Redesigning a nanobody against archaeal ribonuclease P

The target is archaeal ribonuclease P: MPRSRSKKNRRKQRAHAHSAHLSSLLLDSSMPMAVRHNAARHLRKVSMRHRISLISSINHAICRNCQSALIPGKSSRVRIRSGIRCTTCLNCGHVRRFGSQSKSGGGYDF

The starting nanobody, numbered sequentially along its chain, is: QVQLQESGGGLVQPGGSLRLSCAASGFTVSDYLMGWFRQAPGKEREFVAASYSRGGSTNYADSVKGRFTISTDNAKNTVYLQMNSLNSGDTAVYYCAAGGVLFGGGARPEQYVYWGQGTQVTVSS

The predicted pose of the binder on its target:
Amino acid sequence: MPRSRSKKNRRKQRAHAHSAHLSSLLLDSSMPMAVRHNAARHLRKVSMRHRISLISSINHAICRNCQSALIPGKSSRVRIRSGIRCTTCLNCGHVRRFGSQSKSGGGYDF
Amino acid sequence: QVQLQESGGGLVQPGGSLRLSCAASGFTVSDYLMGWFRQAPGKEREFVAASYSRGGSTNYADSVKGRFTISTDNAKNTVYLQMNSLNSGDTAVYYCAAGGVLFGGGARPEQYVYWGQGTQVTVSS
């Protein structure tokens, strides 16, 4: 099954392949946290390099300030305050809020 | 090594139903964008459905919306495509694919890294 190819398609294909590999490291609980943190940082770099957003589940697992992996109970703390989920990065202290008051960044599926 | 193995294709009458399966090995389907594409003879490959199972999000081509359902069974590491109310326009080779975590809705083939061999679905009276 051949795919249509151009320079732009090959570059985007490699970005998607790289994002798949990095996400597998980020989400693998058997990996050392240093590996998971590095995967998070690289995922953000890939997203920025290609100007394509990460899907919400991965985006929410990366600290906006220091780009560390946000793993509840290991590198992040999750609390509910007034109906809003607050995730604190334990590496830098940055707090991100999710809920009815969070800004919806995505108009995309996923 | 990553493999996608499709099954469940066949001959079916108009109005009938089929369920396609895509068994995955070498990765966990719940962590990835999973998609179905199809290609009829003489036509370009077209998007059918996509799922990113961690978020539970799905996307469907307009031509199959309401008739087809993509789903996953994480215990079996398998993605399904339930196809109902089939018509002759659904005749094609159906391909399963796995991709990454960058946005795009799942409709573009370049979002996908691994592809299955395809399974033939034929709708004829």
């Amino acid at each position: 099954m051949p795919r249509s190819r151009s320079k732009k398609n090959r570059r985007k294909q490699r970005a998607h392949a790289h994002s798949a590999h990095l996400s597998s490291l980020l989400l693998d609980s058997s990996m050392p946290m240093a590996v998971r943190h590095n995967a998070a940082r690289h995922l953000r770099k890939v997203s920025m390099r290609h100007r394509i957003s990460l899907i919400s589940s991965i985006n929410h697992a990366i600290c906006r300030n220091c780009q560390s992996a946000l793993i509840p109970g290991k590198s992040s703390r999750v609390r509910i305050r007034s109906g809003i989920r607050c995730t604190t990065c334990l590496n830098c202290g940055h707090v991100r809020r999710f809920g009815s008051q969070s800004k919806s960044g995505g108009g995309y599926d996923f | 090594q990553v493999q996608l193995q499709e099954s469940g294709g066949g001959l079916v009458q108009p109005g009938g139903s089929l369920r396609l399966s895509c068994a995955a090995s070498g990765f966990t389907v719940s962590d990835y964008l999973m998609g179905w594409f199809r290609q009829a003879p003489g036509k370009e490959r077209e998007f059918v459905a996509a799922s990113y199972s961690r978020g539970g999000s799905t996307n469907y081509a307009d031509s199959v919306k309401g008739r087809f359902t993509i789903s996953t069974d994480n215990a079996k590491n398998t993605v399904y495509l339930q196809m109902n109310s089939l018509n002759s326009g659904d005749t094609a080779v159906y391909y399963c694919a796995a991709g990454g975590v960058l946005f795009g809705g799942g409709a573009r083939p370049e979002q996908y890294v691994y592809w299955g061999q395809g399974t033939q679905v034929t709708v004829s009276s």

All structures and binding changes here are computer predictions, not measurements.

Problem: In the starting design, our first template, Asp31 touches target Leu27 and Tyr32 touches Ala20. Phe103 bonds backbone to backbone with target Ser53 and contacts Ser53 through Ile55 and Tyr108 through Phe110. Should D31W/Y32N/F103W keep, gain or lose binding?

Solution: It likely loses binding, so the template stays. The model cannot place this variant reliably. Two tryptophans may crowd the interface, but no single mutation can be blamed.

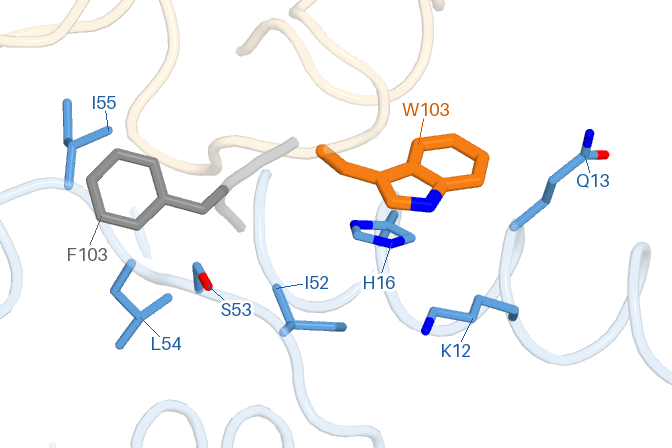
F103W near target Ile52 through Ile55, with the old side chain gray, the new one orange and target residues blue. Throughout, dashed lines are the polar contacts of just the one model drawn; the text counts only contacts that most of the models share.

Problem: In CDR3, Gly100 grazes target His16, Ser19 and Ala20. Val101 nestles among target Ser19, Ser23, Ile55 and Ile58, its backbone hydrogen-bonded to Ser19 and Ile55. Does G100D/V101E make the binder stick better?

Solution: No, predicted binding is far worse, and no dependable pose emerges. Burying negative charges in a snug, partly greasy site is probably costly.

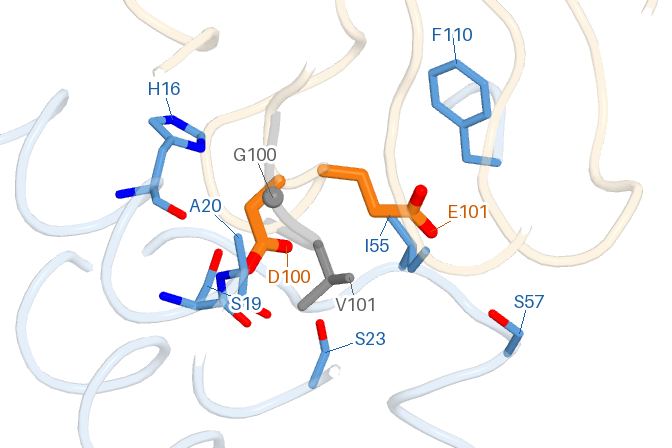
G100D/V101E laid onto the earlier pose, near target His16, Ser19, Ser23 and Ile55.

Problem: Binder Asn59 has no lasting target contact, while Gly100 skims the target helix at His16, Ser19 and Ala20. Would N59W/G100N be preferred over the template?

Solution: No, the template is predicted to bind far better, and the variant's placement is uncertain. Both replacements of Gly100 accompany large losses, hinting that there is little room for a side chain, though neither comes alone.

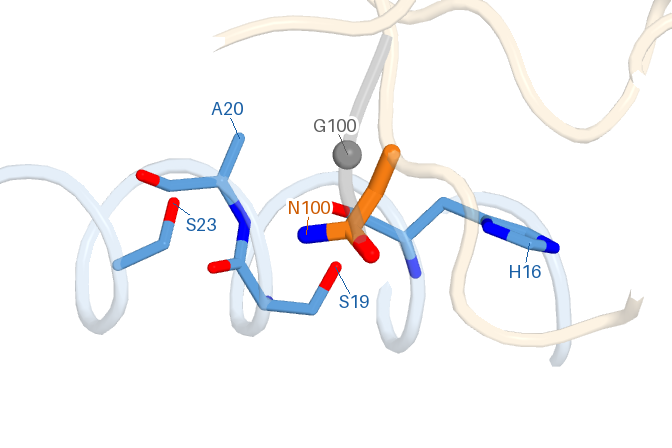
G100N laid onto the earlier pose, beside target His16, Ser19, Ala20 and Ser23.

Problem: Binder Ser57 touches target Phe110, and Val101 sits against Ile55 and Ile58. Leu102 reaches target Ala15, His16, Ser19, Val46, Ser47 and Ile52. How does S57A/V101F/L102F affect affinity?

Solution: Predicted affinity falls sharply, with no trustworthy pose. Phenylalanine is hydrophobic too, but its rigid ring may be too large for spaces that suit valine and leucine.

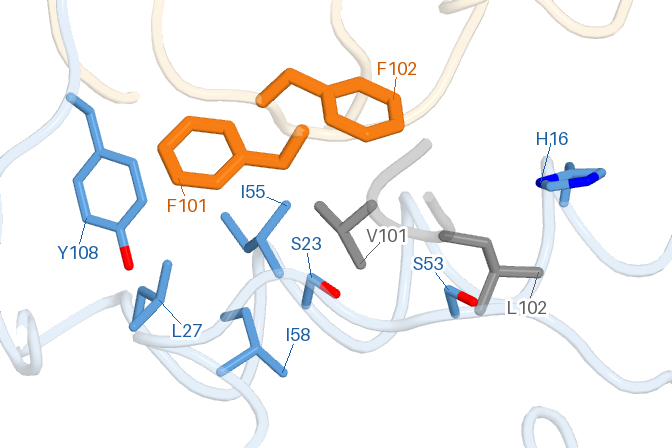
V101F/L102F with target His16, Ser23, Ile55 and Ile58.

Problem: S57A/V101F changes the same binder contacts with target Phe110, Ile55 and Ile58, leaving Leu102 alone. Is it expected to keep, gain or lose binding?

Solution: A large loss is predicted, again without a settled pose, so the damage does not require L102F. Crowding at the enclosed position 101 is a plausible cause, although S57A could contribute.

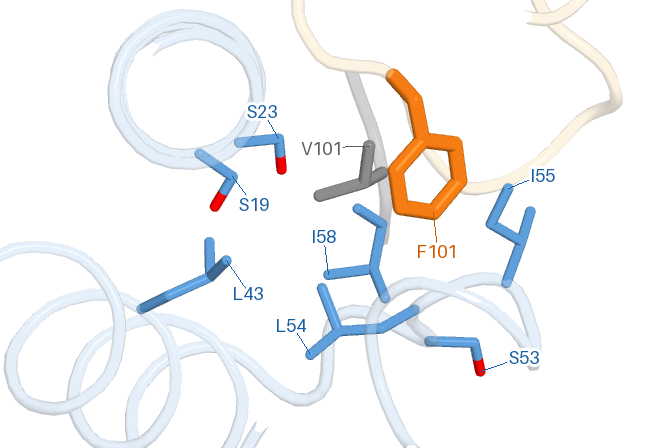
V101F among target Ser19, Ser23, Leu43, Ile55 and Ile58.

Problem: Three binder residues only brush the target: Ala50 at Phe110, Glu110 at Asn9, Lys12, Gln13 and His16, and Tyr112 at Gln13. Does A50E/E110Y/Y112M improve binding?

Solution: No, it is predicted to weaken binding, and the model is unsure where the variant sits. Such faint original contacts do little to explain the loss.

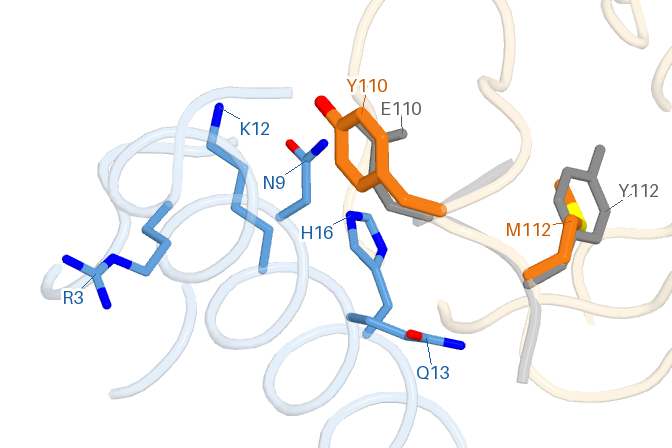
E110Y/Y112M near target Asn9, Lys12, Gln13 and His16.

Problem: Binder Asn59 lacks a steady partner, Glu110 lies lightly near target Lys12, and Leu102 fills the space by target Ala15, Val46 and Ile52. Would N59T/L102N/E110L engage the target better?

Solution: No, the model strongly favors the template and finds no convincing pose. Asparagine is close to leucine in size, but its polar amide probably suits this hydrophobic pocket poorly. The other mutations may share the blame.

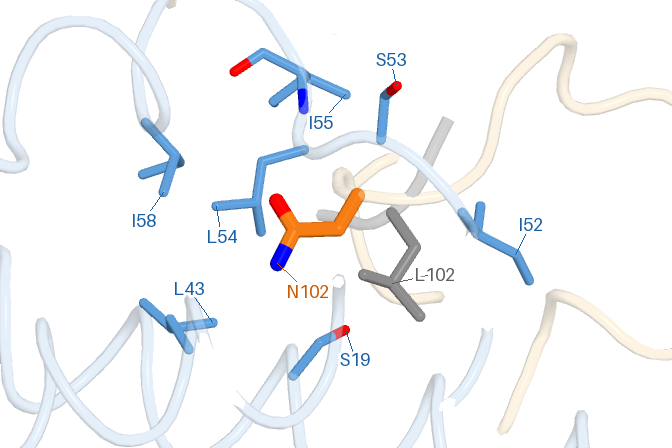
L102N laid onto the earlier pose, near target Ser19, Leu43 and Ile52.

Problem: Binder Ser57 rests against target Phe110, and binder Glu110 skirts Asn9, Lys12, Gln13 and His16. What does S57R/E110T do to affinity?

Solution: Predicted affinity rises greatly, and this becomes the template. Arg57 keeps the Phe110 contact and hydrogen-bonds to the backbone of target Asp109, while Thr110 meets target Asn9. Binder Tyr52 also gains target Ser57, and binder Asn59 gains Tyr108. Arginine's length and charge plausibly suit the target's aromatic, acidic tail.

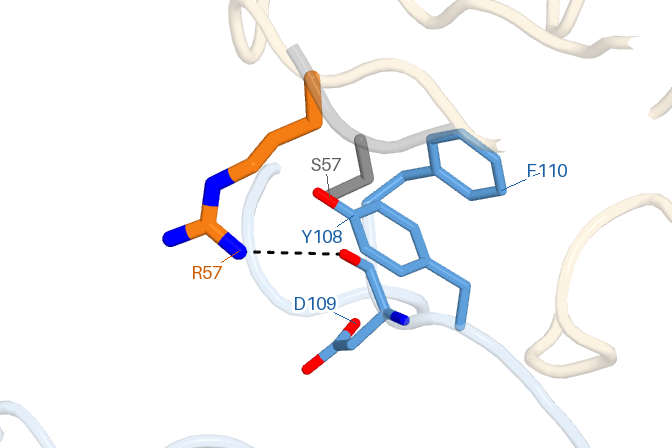
S57R beside target Tyr108, Asp109 and Phe110.

Problem: Binder Tyr52 now lies against target Ile55, Ser57, Ile58 and Phe110. Phe103 touches target Ser53, Tyr108 and Asp109, keeping its backbone bond to Ser53. Should Y52K/F103L keep, gain or lose binding?

Solution: It is expected to lose a great deal, and its pose is unresolved. Swapping a ring for a charged lysine on a hydrophobic patch seems the likelier problem, though F103L is not tested separately.

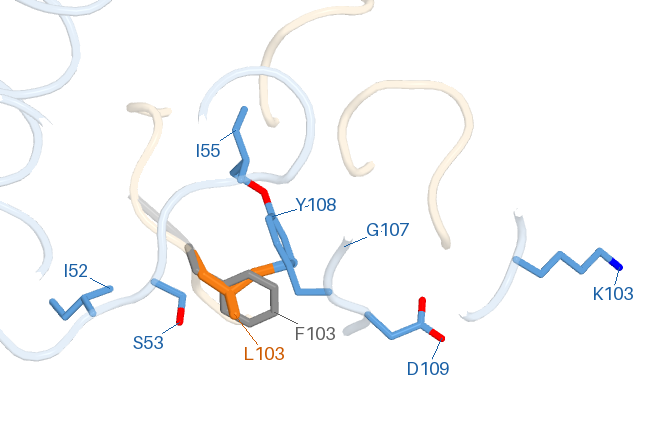
F103L near target Ser53, Ile55, Tyr108 and Asp109.

Problem: Binder Asp31 now touches target Ser24, and Tyr52 covers the patch around target Ile55 and Ile58. Does D31N/Y52F make the binder stick better?

Solution: Yes, predicted binding improves, and both mutations join the template. Phe52 keeps the tyrosine's contacts, suggesting that the hydroxyl is dispensable. Asn31 reaches target Leu27 as well as Ser24, and binder Arg54 hydrogen-bonds to the Leu27 backbone. Less polar groups may simply fit these greasy neighbors better.

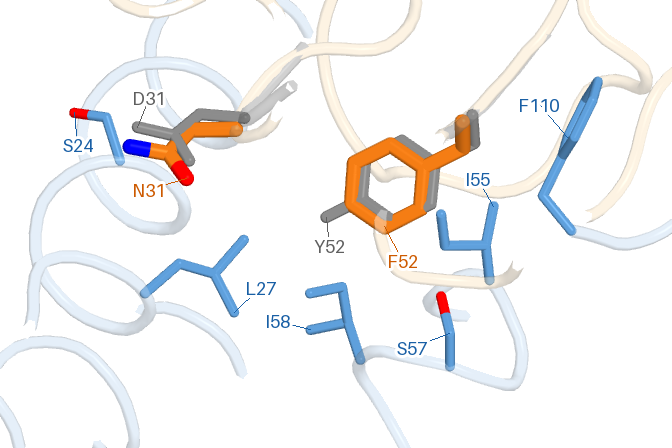
D31N/Y52F with target Ser24, Leu27, Ile55, Ile58 and Phe110.

Problem: In CDR3, Gly104 has no persistent contact, Gly106 grazes target Phe110, and Gln111 leans on target His16. Would G104R/G106N/Q111D be preferred over the template?

Solution: Yes, it is predicted to bind better and becomes the template. Arg104 lies against target Ile52, while Asn106 and Asp111 only skim Tyr108 and His16, respectively.

The pose also shifts. Binder Arg57 forms a salt bridge with target Asp109, Asn59 bonds to that residue's backbone, and framework Phe47 meets target Tyr108. Binder Tyr32, Phe52 and Phe103 give up close contact with target Ser24, Phe110 and Ser53, respectively. The gain may come from a firmer hold on the tail, but cannot be assigned to one mutation.

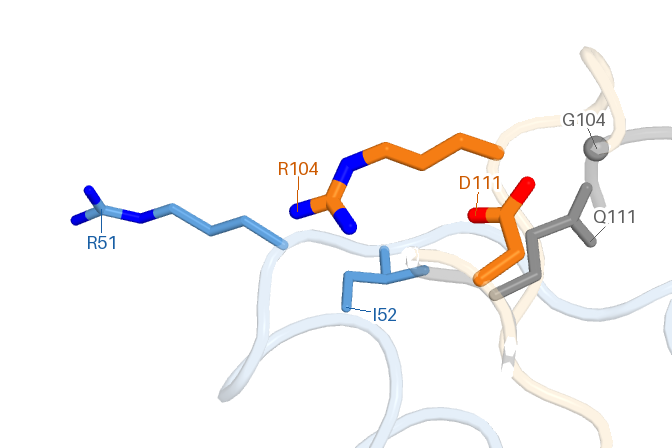
G104R/Q111D with target Arg51 and Ile52, the old binder laid onto the new pose.

Problem: Binder Leu33 touches target Phe110, and Phe103 touches Ile55, Tyr108 and Phe110. The backbones of binder Phe103 and Thr110 bond to target Ser53 and Lys12, respectively. How does L33I/F103S/T110E affect affinity?

Solution: The model shows no discernible effect, so the template stays. Both backbone bonds survive. Ser103 loses the ring's contacts, but Ile33 reaches target Ile55 as well as Phe110, perhaps compensating. Binder Phe52 trades target Ser57 and Ile58 for Phe110, and Arg54 loses its bond to Leu27.

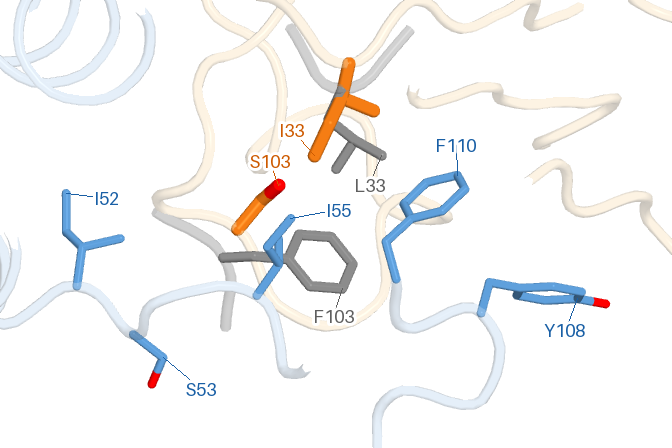
L33I/F103S near target Ser53, Ile55, Tyr108 and Phe110.

Problem: L33I/F103S alters the same binder residues beside target Ile55, Tyr108 and Phe110, but retains Thr110. Is it expected to keep, gain or lose binding?

Solution: It likely keeps about the same binding, and the template is unchanged. Ile33 again reaches target Ile55, and Ser103 holds the backbone bond to Ser53. Threonine versus glutamate at binder position 110 thus matters little here, suggesting that S57R drove the gain in the S57R/E110T round.

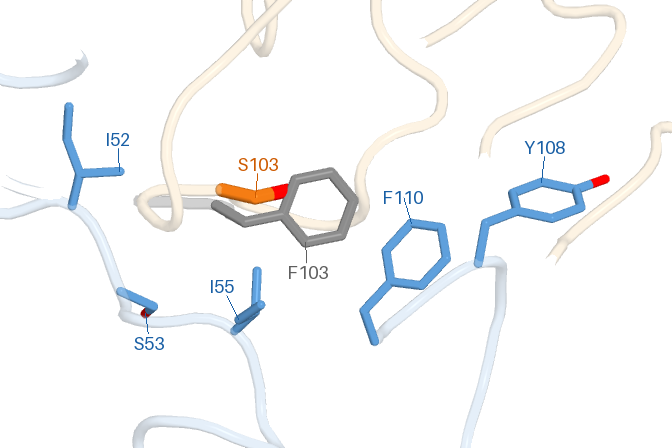
F103S with target Ser53, Ile55, Tyr108 and Phe110.

Problem: Binder Arg57 pairs with target Asp109 and touches Phe110. Val113 lies along target Lys12, Gln13 and His16, with a backbone bond to Gln13. Does R57A/V113I improve binding?

Solution: No, predicted binding is worse. Ala57 still touches target Phe110 but cannot make the salt bridge, and Ile113 loses both the Lys12 contact and the Gln13 bond. Either could matter, and the result fits a useful role for Arg57.

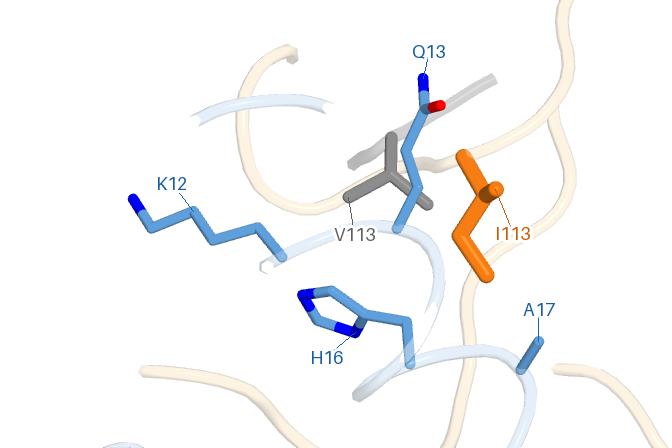
V113I beside target Lys12, Gln13, His16 and Ala17.

Problem: Binder Phe103 contacts target Ile55, Tyr108 and Phe110, and binder Gly105 bonds backbone to backbone with Tyr108. Would F103V/G105Y engage the target better?

Solution: No, the template is predicted to bind better. Val103 keeps target Ile55 and its backbone bond to Ser53 but loses the aromatic contacts. Tyr105 keeps its bond and adds target Gly107, while binder Arg54 gains Ser24 but loses its Leu27 bond. Since serine is tolerated at 103 alongside Ile33, the cost may come from lacking that compensation or from replacing a flexible glycine.

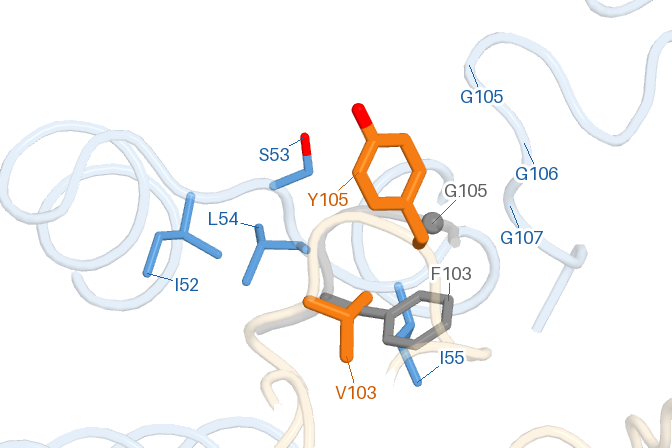
F103V/G105Y near target Ser53, Ile55 and Gly107.

Problem: Binder Arg104 rests on target Ile52, and Asn106 lightly meets target Tyr108. What does R104K/N106L do to affinity?

Solution: Predicted affinity decreases, so the template stays. Lys104 still touches target Ile52, Leu106 brushes Gly106 through Tyr108, and binder Arg57 adds contact with Asp109. These contacts do not explain the loss.

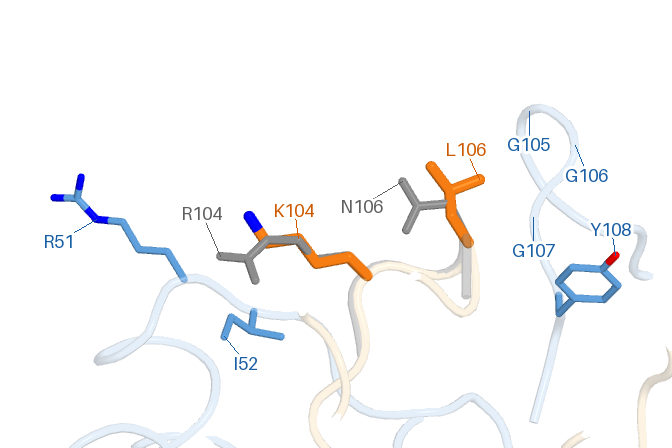
R104K/N106L near target Arg51, Ile52 and Gly106 through Tyr108.

The best design overall carries D31N/Y52F/S57R/G104R/G106N/E110T/Q111D. It has a confidently modelled interface and is predicted to bind far better than the start.

Its sequence is: QVQLQESGGGLVQPGGSLRLSCAASGFTVSNYLMGWFRQAPGKEREFVAASFSRGGRTNYADSVKGRFTISTDNAKNTVYLQMNSLNSGDTAVYYCAAGGVLFRGNARPTDYVYWGQGTQVTVSS

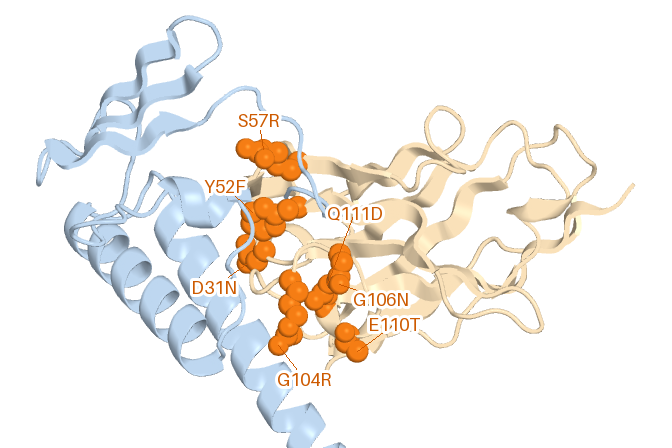
The final complex, with the target pale blue, the binder pale orange and side chains that differ from the start as orange spheres.

For this target, the predictions favor a CDR3 core of Gly100 against the helix, compact Val101 beside target Ile55 and Ile58, and Leu102 in the pocket by Ala15, Val46 and Ile52. Backbone bonds from binder positions 101, 103 and 105 hold target Ile55, Ser53 and Tyr108. The side chain at 103 is more negotiable, at least with isoleucine at 33.

Around that core, the model favors phenylalanine at binder position 52 on the hydrophobic patch and arginine at 57 for target Asp109, with Phe47 and Asn59 also holding the tail. Neutral Asn31 and the Arg104, Asn106 and Asp111 set are favored in the combinations tried, and Val113 is worth keeping against target Gln13.

The predictions argue against side chains at binder position 100, charged, polar or aromatic replacements at 101 and 102, and lysine at 52. Each was tried alongside other mutations, so these cautions remain inferences.